The target was a DUF7674 domain-containing protein from Candidatus Paracaedibacteraceae, possibly just one domain of it. The site was a mostly helical surface of mixed hydrophobic and charged side chains, and the binder was an antibody Fv.

Target sequence: MSRFDFSKYCNDKLFATFPKLFKDDRYKKIIHETLGDPELTAHTIYEDVFFDYVFSLISEDSLKNKAEIKKAFELIEELANHEDIETRCVVDVSFIEPLLAKLKPTRDIEKYLGSKSLEMAREIGASMFGFNPITWEKEED

Starting design: VH: EVQLQQSGVELVRAGSSVKMSCKASGYNFTYFYMNWVKQRPGQGLEWIGYNYAAYGETAYNEKFKGKTTLTVDKSSSTAYMQLRSLTSEDSAVYFCARRYYVEPLRHFDYWGQGTTLTVSS VL: DIQMTQIPSSLSASLGDRVSISCRASQDIDEFINWYQQKPDGTIKLLIYFADVLQSGVPSRFSGSGSGTDYSLTISNLEQEDIATYFCQQGDSYPLTFGGGTKLEIK

Backbone model:
Amino acid sequence: MSRFDFSKYCNDKLFATFPKLFKDDRYKKIIHETLGDPELTAHTIYEDVFFDYVFSLISEDSLKNKAEIKKAFELIEELANHEDIETRCVVDVSFIEPLLAKLKPTRDIEKYLGSKSLEMAREIGASMFGFNPITWEKEED
Amino acid sequence: EVQLQQSGVELVRAGSSVKMSCKASGYNFTYFYMNWVKQRPGQGLEWIGYNYAAYGETAYNEKFKGKTTLTVDKSSSTAYMQLRSLTSEDSAVYFCARRYYVEPLRHFDYWGQGTTLTVSS
Amino acid sequence: DIQMTQIPSSLSASLGDRVSISCRASQDIDEFINWYQQKPDGTIKLLIYFADVLQSGVPSRFSGSGSGTDYSLTISNLEQEDIATYFCQQGDSYPLTFGGGTKLEIK
């Protein structure tokens, strides 16, 4: 009896949604190396490829990217609602955590995240970054 | 270096069975699908099926379900294909070919050298 | 089953030529098409996957293009080593299916 393979599930979902990542010169090598290494999980792909890709679209700040960005965060919300805890952990650790670290102003995260992923972001933001979960301002040490 | 080493030429009688092998090296055998492909003389290629050792999963092209059995031995990193009830239509070169475990990637990045099967009447 | 119609079935060209091989799928395969080279000794290698992504170690004179149902492989500046049979393969739906092949000869 096999256990749930969260890495295969997450990576299958990602590449079915964003097959063009296989063609992107920024990510081709990382993808090939990661998928060939059994010690690397979906955490590597989600942080080094998917998050980097989505953040690059946000940073470009172009109306042309709006639909692509929405599609990405819809996938994140789907995985955030998944019953498997390791699948939710990929979202948490390898996407939301770096998003909280890099997105400025941090409160803009409410523009992107759905209900479940936003709940995760508030918890992580408070516990790991010291953000007020309502204002997203960093509390004084 | 990724290598797929297939067993040698087979000359067998009609009605018998044959089992051929594909030994993998240079990568983690269980994290990739092992596929099998048939090539009849002067004809194209036909996908037979795969084994995914990580789950013990096997899938077959419907055309080959009654004809073939695909198995693996994880400890030796070897995939096997058995063909039964051989006829002249089974005379072909049979290839093993590796595929990434990610479902949307369905290309075969490394191939064995092929095993030639000749079925005599 | 998705049928892959590959043309031409054979092709004769000169060194340095540019040639194209086409595959038509019986339905939209969303660029999930791969190209393989089979040398005269029978060995097979991947050239291109996902319509236009060049496999590592494959010369840049090989390229792929197309969308929907219509795809092609182009070989620029033909070399002697390009004598081979070429196959397309769709990866969109099971069962995975191949084109009939194109045998390339050099004059």
């Amino acid at each position: 009896m096999s256990r749930f393979d969260f890495s295969k599930y997450c990576n299958d979902k990602l590449f079915a949604t964003f097959p063009k990542l296989f063609k992107d010169d920024r990510y081709k090598k990382i993808i090939h190396e990661t998928l060939g290494d059994p010690e690397l999980t979906a955490h590597t792909i989600y942080e080094d490829v998917f998050f980097d890709y989505v953040f690059s679209l946000i940073s470009e700040d172009s109306l042309k990217n709006k639909a692509e960005i929405k599609k990405a965060f819809e996938l994140i919300e789907e995985l955030a609602n998944h019953e498997d805890i390791e699948t939710r952990c990929v979202v948490d650790v390898s996407f939301i955590e770096p998003l909280l670290a890099k997105l400025k102003p941090t409160r803009d995260i409410e523009k992107y995240l759905g209900s479940k992923s936003l709940e995760m972001a508030r918890e992580i933001g408070a516990s790991m970054f010291g953000f007020n979960p309502i204002t997203w301002e960093k509390e004084e040490d | 270096e990724v290598q797929l080493q297939q067993s040698g030429v087979e000359l067998v009688r009609a009605g018998s069975s044959v089992k051929m092998s594909c030994k993998a090296s240079g990568y983690n055998f269980t994290y990739f699908y092992m596929n099998w492909v048939k090539q009849r003389p002067g004809q194209g290629l036909e996908w037979i099926g795969y084994n995914y050792a990580a789950y013990g999963e096997t899938a077959y092209n419907e055309k080959f379900k009654g004809k073939t059995t695909l198995t693996v031995d994880k400890s030796s990193s070897t995939a096997y294909m058995q063909l039964r009830s051989l006829t002249s239509e089974d005379s072909a070169v049979y290839f093993c070919a590796r595929r990434y475990y990610v479902e949307p990637l369905r290309h075969f990045d490394y191939w064995g050298q092929g095993t030639t099967l000749t079925v005599s009447s | 089953d998705i049928q892959m119609t590959q043309i031409p079935s054979s092709l004769s060209a000169s060194l340095g030529d540019r040639v194209s091989i086409s595959c038509r799928a019986s339905q939209d395969i969303d660029e999930f098409i791969n190209w393989y080279q089979q040398k005269p000794d029978g060995t097979i290698k991947l050239l291109i996957y996902f319509a236009d992504v060049l496999q590592s170690g494959v010369p840049s004179r090989f390229s792929g293009s197309g969308s929907g149902t219509d795809y092609s492989l182009t070989i620029s500046n033909l070399e002697q080593e390009d004598i081979a049979t070429y196959f397309c393969q769709q990866g969109d739906s099971y069962p995975l299916t191949f084109g009939g092949g194109t045998k390339l000869e050099i004059k």

Residues are numbered sequentially along each chain, not by an antibody scheme. All structures and shifts in binding described here were computed, not measured.

## Round 1: heavy-chain Tyr33Glu

With heavy-chain Tyr33Glu, predicted binding stayed about where it was. This CDR-H1 tyrosine had only grazed target Lys8, and the glutamate made no lasting contact. Nearby, heavy-chain Tyr55 lost its hold on target Asp5, while heavy-chain Tyr100 and Val102 reached target Phe22. Position 33 appeared peripheral, and the starting design was kept.

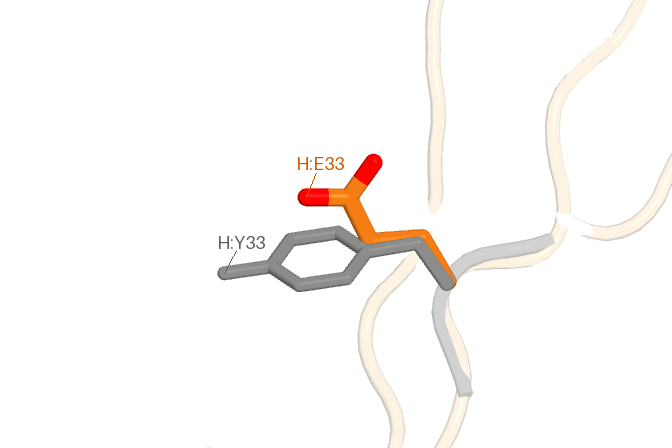
Heavy-chain Tyr33Glu, with the old binder overlaid on the new pose and no target residue near enough to draw; close-ups show old side chains in gray, new ones in orange and target residues in blue. The close-ups each come from a single predicted structure, whose polar contacts are dashed; the discussion ignores those that don't recur across predictions.

## Round 2: heavy-chain Leu105Gln

Heavy-chain Leu105Gln greatly weakened predicted binding. The leucine, in CDR-H3, had rested against target Phe22. The glutamine variant could not be placed reliably, so its contacts were unknown, but a polar amide probably suited that aromatic surface poorly. Leucine stayed.

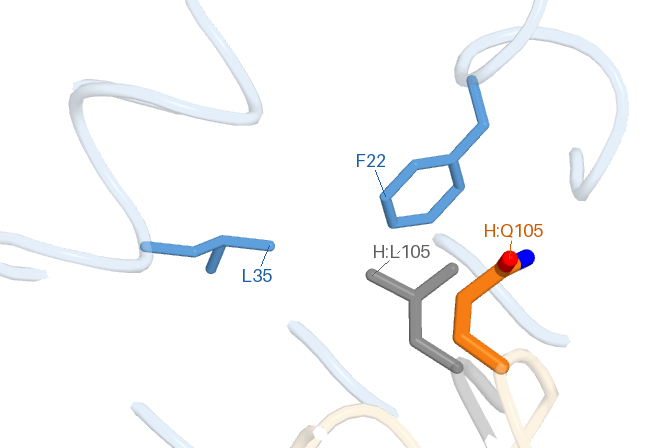
Heavy-chain Leu105Gln beside target Phe22 and Leu35.

## Round 3: heavy-chain Tyr100Thr

The heavy-chain Tyr100Thr variant was predicted to bind about as well as the running best. The CDR-H3 tyrosine had hydrogen-bonded to target His32 and lain against both it and target Leu35, whereas threonine only brushed Leu35. New contacts from heavy-chain Glu103 to target Asp12 and heavy-chain Leu105 to target Leu35 may have compensated, although heavy-chain Tyr101 also lost contacts. The change was not adopted.

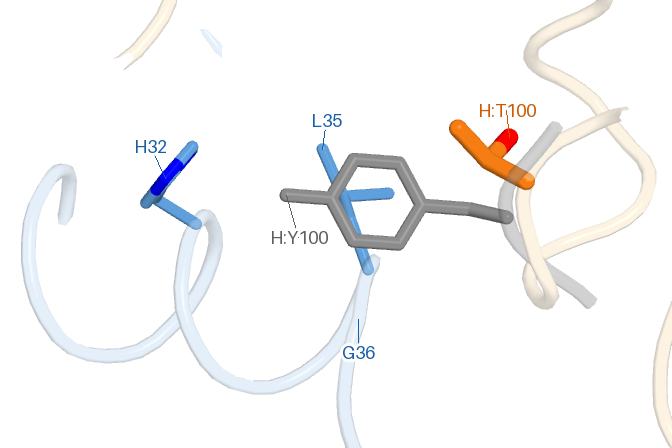
Heavy-chain Tyr100Thr with target His32, Leu35 and Gly36.

## Round 4: heavy-chain Tyr55Ser

Heavy-chain Tyr55Ser came out far ahead of the running best in predicted binding. The CDR-H2 tyrosine had hydrogen-bonded to target Asp5 and leaned on Asp5 and Lys8. Serine made no stable contact, while light-chain Tyr49, in the framework, gained a hydrogen bond to target His32. Removing the bulky ring may have let the Fv settle better, though the local contacts alone did not explain the gain. This variant became the running best.

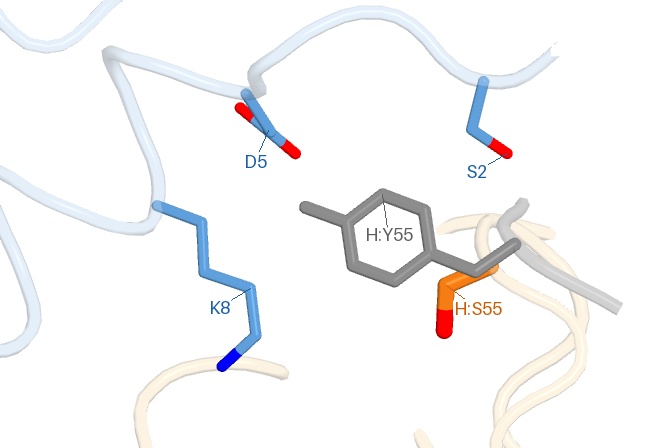
Heavy-chain Tyr55Ser with target Ser2, Asp5 and Lys8.

## Round 5: heavy-chain Glu103Tyr

Heavy-chain Glu103Tyr gave a much looser predicted binder than the running best. Both residues hydrogen-bonded to target Asp12 through the CDR-H3 backbone, but tyrosine lacked the glutamate's additional close contact with Asp12. That difference hardly accounted for so large a drop; the side chain may have influenced the loop's shape or charge. Glutamate was retained.

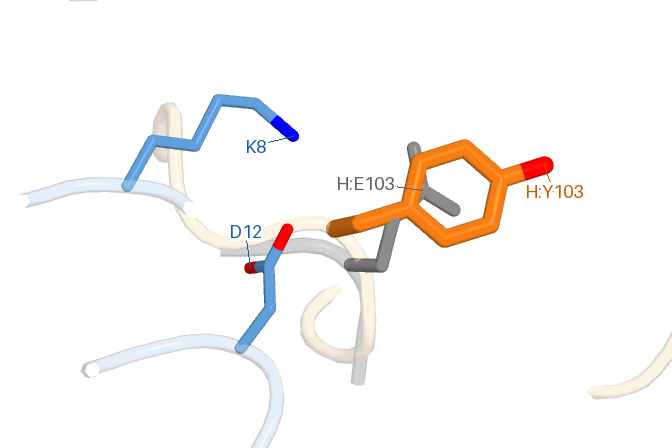
Heavy-chain Glu103Tyr near target Lys8 and Asp12.

## Round 6: heavy-chain Tyr52Arg

When heavy-chain Tyr52Arg was made, predicted binding fell sharply. The CDR-H2 tyrosine had lain against target Lys8. Arginine kept that contact and added a salt bridge to target Asp5, while light-chain Phe50 lost a backbone hydrogen bond to target Lys23. An exposed salt bridge often adds little, and a neutral ring was probably a better neighbour for the lysine's hydrocarbon stem. The change was discarded.

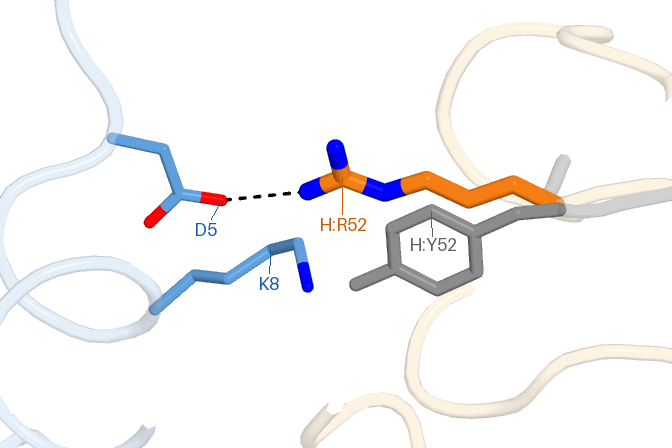
Heavy-chain Tyr52Arg with target Asp5 and Lys8.

## Round 7: heavy-chain Tyr100Ile

Heavy-chain Tyr100Ile weakened predicted binding. Isoleucine still met target Leu35 but gave up the tyrosine's hydrogen bond and packing with target His32, and light-chain Phe50 lost touch with target Phe22. Threonine had also lost His32 without penalty, albeit before heavy-chain Tyr55Ser, so that loss alone was not a sufficient explanation. Tyrosine stayed.

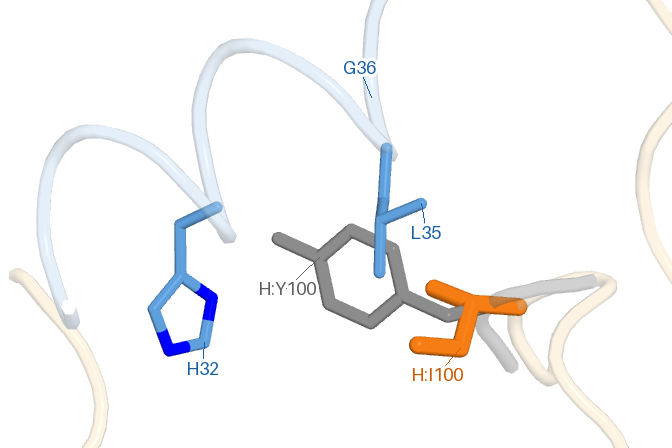
Heavy-chain Tyr100Ile with target His32, Leu35 and Gly36.

## Round 8: heavy-chain Pro104Ile

The heavy-chain Pro104Ile variant, built from the running best, was the stronger predicted binder. The CDR-H3 proline had touched target Phe15 and Ala16, while isoleucine contacted target Phe15, Pro19 and Phe22. The larger, branched side chain probably covered more of this hydrophobic helical face. The change was carried forward.

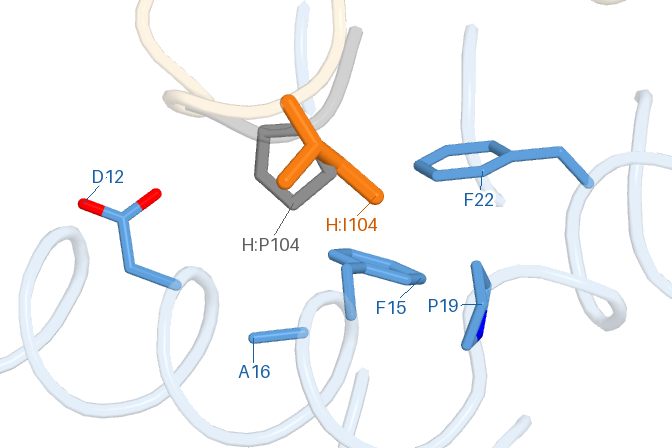
Heavy-chain Pro104Ile among target Asp12, Phe15, Ala16, Pro19 and Phe22.

## Round 9: heavy-chain Phe32Leu

Heavy-chain Phe32Leu finished far behind the running best in predicted binding. The CDR-H1 phenylalanine had sat against target Gly36, and leucine held no contact with the target. Glycine leaves the backbone exposed, and a flat ring probably reached and covered it in a way the shorter leucine could not. Phenylalanine was kept.

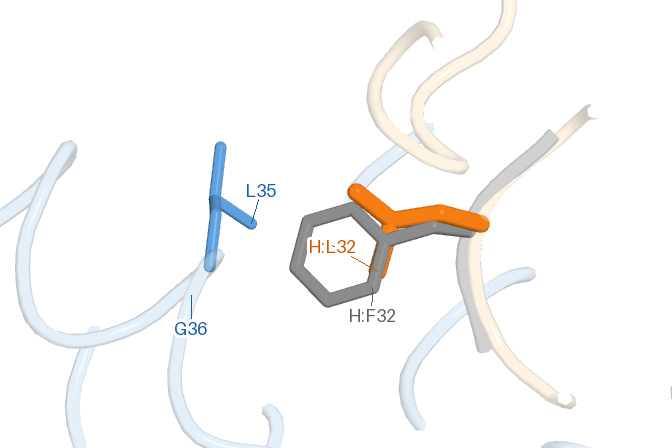
Heavy-chain Phe32Leu beside target Leu35 and Gly36.

## Round 10: light-chain Asp52Trp

Light-chain Asp52Trp produced a looser predicted binder than the running best. The CDR-L2 aspartate had formed a salt bridge with target Lys23, whereas tryptophan merely lay against that lysine. The added surface apparently did not repay the lost charge pairing, and aspartate remained.

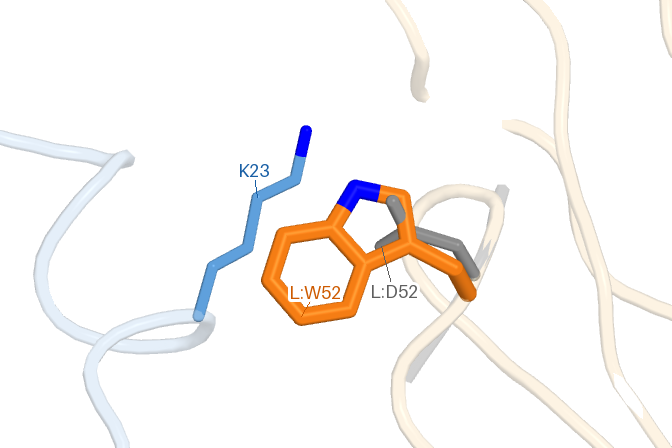
Light-chain Asp52Trp beside target Lys23.

## Round 11: heavy-chain Tyr52Asp

With heavy-chain Tyr52Asp, predicted binding went down steeply. The tyrosine's contact with target Lys8 vanished, and the short aspartate found no steady partner despite a charge complementary to lysine. Together with the arginine result, this suggested that the position benefited from the ring more than from either charge. The running best was unchanged.

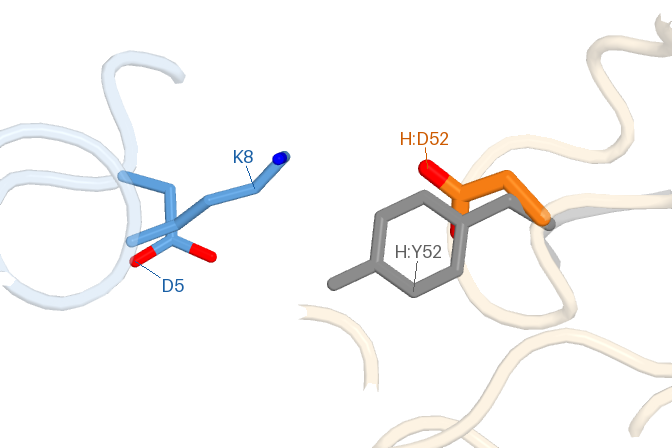
Heavy-chain Tyr52Asp with target Asp5 and Lys8.

## Round 12: heavy-chain Tyr101Phe

Heavy-chain Tyr101Phe reduced predicted binding. This CDR-H3 residue kept its backbone hydrogen bond to target Lys8 and its contact with target Leu35, but lost the hydrogen bond to target Asn11 and its packing against Lys8. Other contacts shifted too, with gains around target Ala16, Pro19 and Phe22 and losses at target His32, Gly36 and Pro38. The hydroxyl likely helped position the ring, and tyrosine was retained.

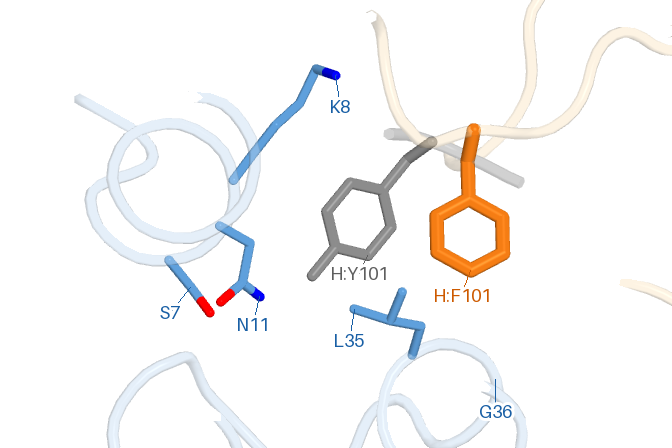
Heavy-chain Tyr101Phe with target Ser7, Lys8, Asn11, Leu35 and Gly36.

## Round 13: heavy-chain Val102Ile

The heavy-chain Val102Ile variant was predicted to bind more strongly than the running best. In CDR-H3, valine had touched target Phe15 and Leu35, and isoleucine kept both while also reaching target Asn11. The extra carbon probably filled spare room while preserving the branched shape. This variant became the running best.

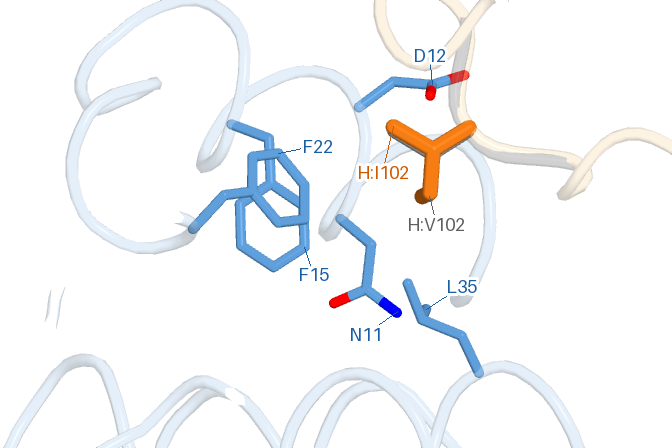
Heavy-chain Val102Ile among target Asn11, Asp12, Phe15, Phe22 and Leu35.

## Round 14: heavy-chain Glu103Lys

Heavy-chain Glu103Lys came out behind the running best in predicted binding. Lysine preserved the backbone hydrogen bond to target Asp12 and added close contact with it, but formed no salt bridge. The contacts did not explain the decline. Since both replacements here removed a negative charge, attraction to nearby target Lys8 was one possible reason to prefer glutamate, which stayed.

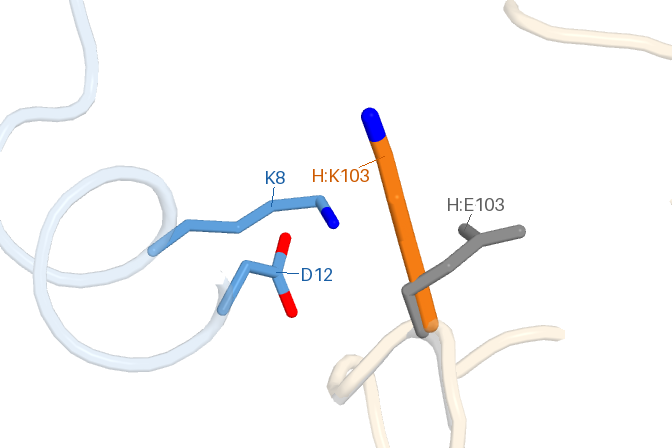
Heavy-chain Glu103Lys near target Lys8 and Asp12.

## The resulting design

The overall best carried heavy-chain Tyr55Ser/Val102Ile/Pro104Ile. It was predicted to bind far better than the starting design, with a confidently modelled interface.

Final design: VH: EVQLQQSGVELVRAGSSVKMSCKASGYNFTYFYMNWVKQRPGQGLEWIGYNYAASGETAYNEKFKGKTTLTVDKSSSTAYMQLRSLTSEDSAVYFCARRYYIEILRHFDYWGQGTTLTVSS VL: DIQMTQIPSSLSASLGDRVSISCRASQDIDEFINWYQQKPDGTIKLLIYFADVLQSGVPSRFSGSGSGTDYSLTISNLEQEDIATYFCQQGDSYPLTFGGGTKLEIK

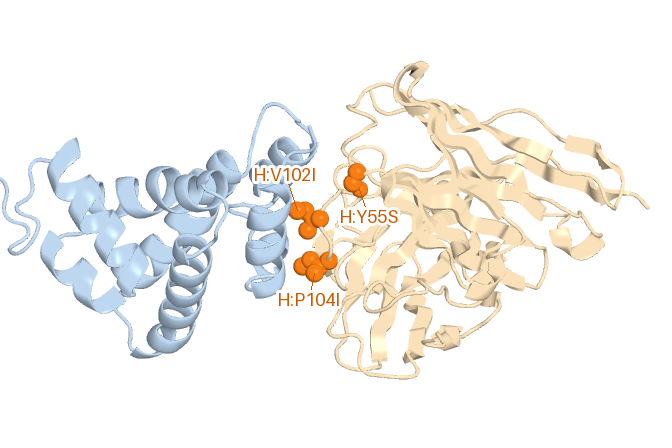
The whole final complex, with the target in pale blue, the binder in pale orange and side chains differing from the start as orange spheres.

## What this target wanted

The predictions favored a hydrophobic CDR-H3 core, with isoleucines at heavy-chain 102 and 104 and leucine at 105 together covering target Phe15, Pro19, Phe22 and Leu35. Around it they favored heavy-chain aromatics: Phe32 over target Gly36, Tyr52 against target Lys8, and Tyr101 hydrogen-bonded to target Asn11. Heavy-chain Tyr100 at target His32 was a softer preference, since threonine had been tolerated in the starting design.

Acidic side chains were preferred at heavy-chain 103 and at light-chain 52, which joined light-chain Glu31 in pairing with target Lys23. A small serine was favored over tyrosine at heavy-chain 55, despite the contacts it gave up.

The predictions argued against a polar residue at heavy-chain 105, either charge at heavy-chain 52, and losing the ring at heavy-chain 32, the hydroxyl at heavy-chain 101 or either tested acid. Added contacts with target Asp5 were no guide to better predicted binding; fuller coverage of the hydrophobic patch was.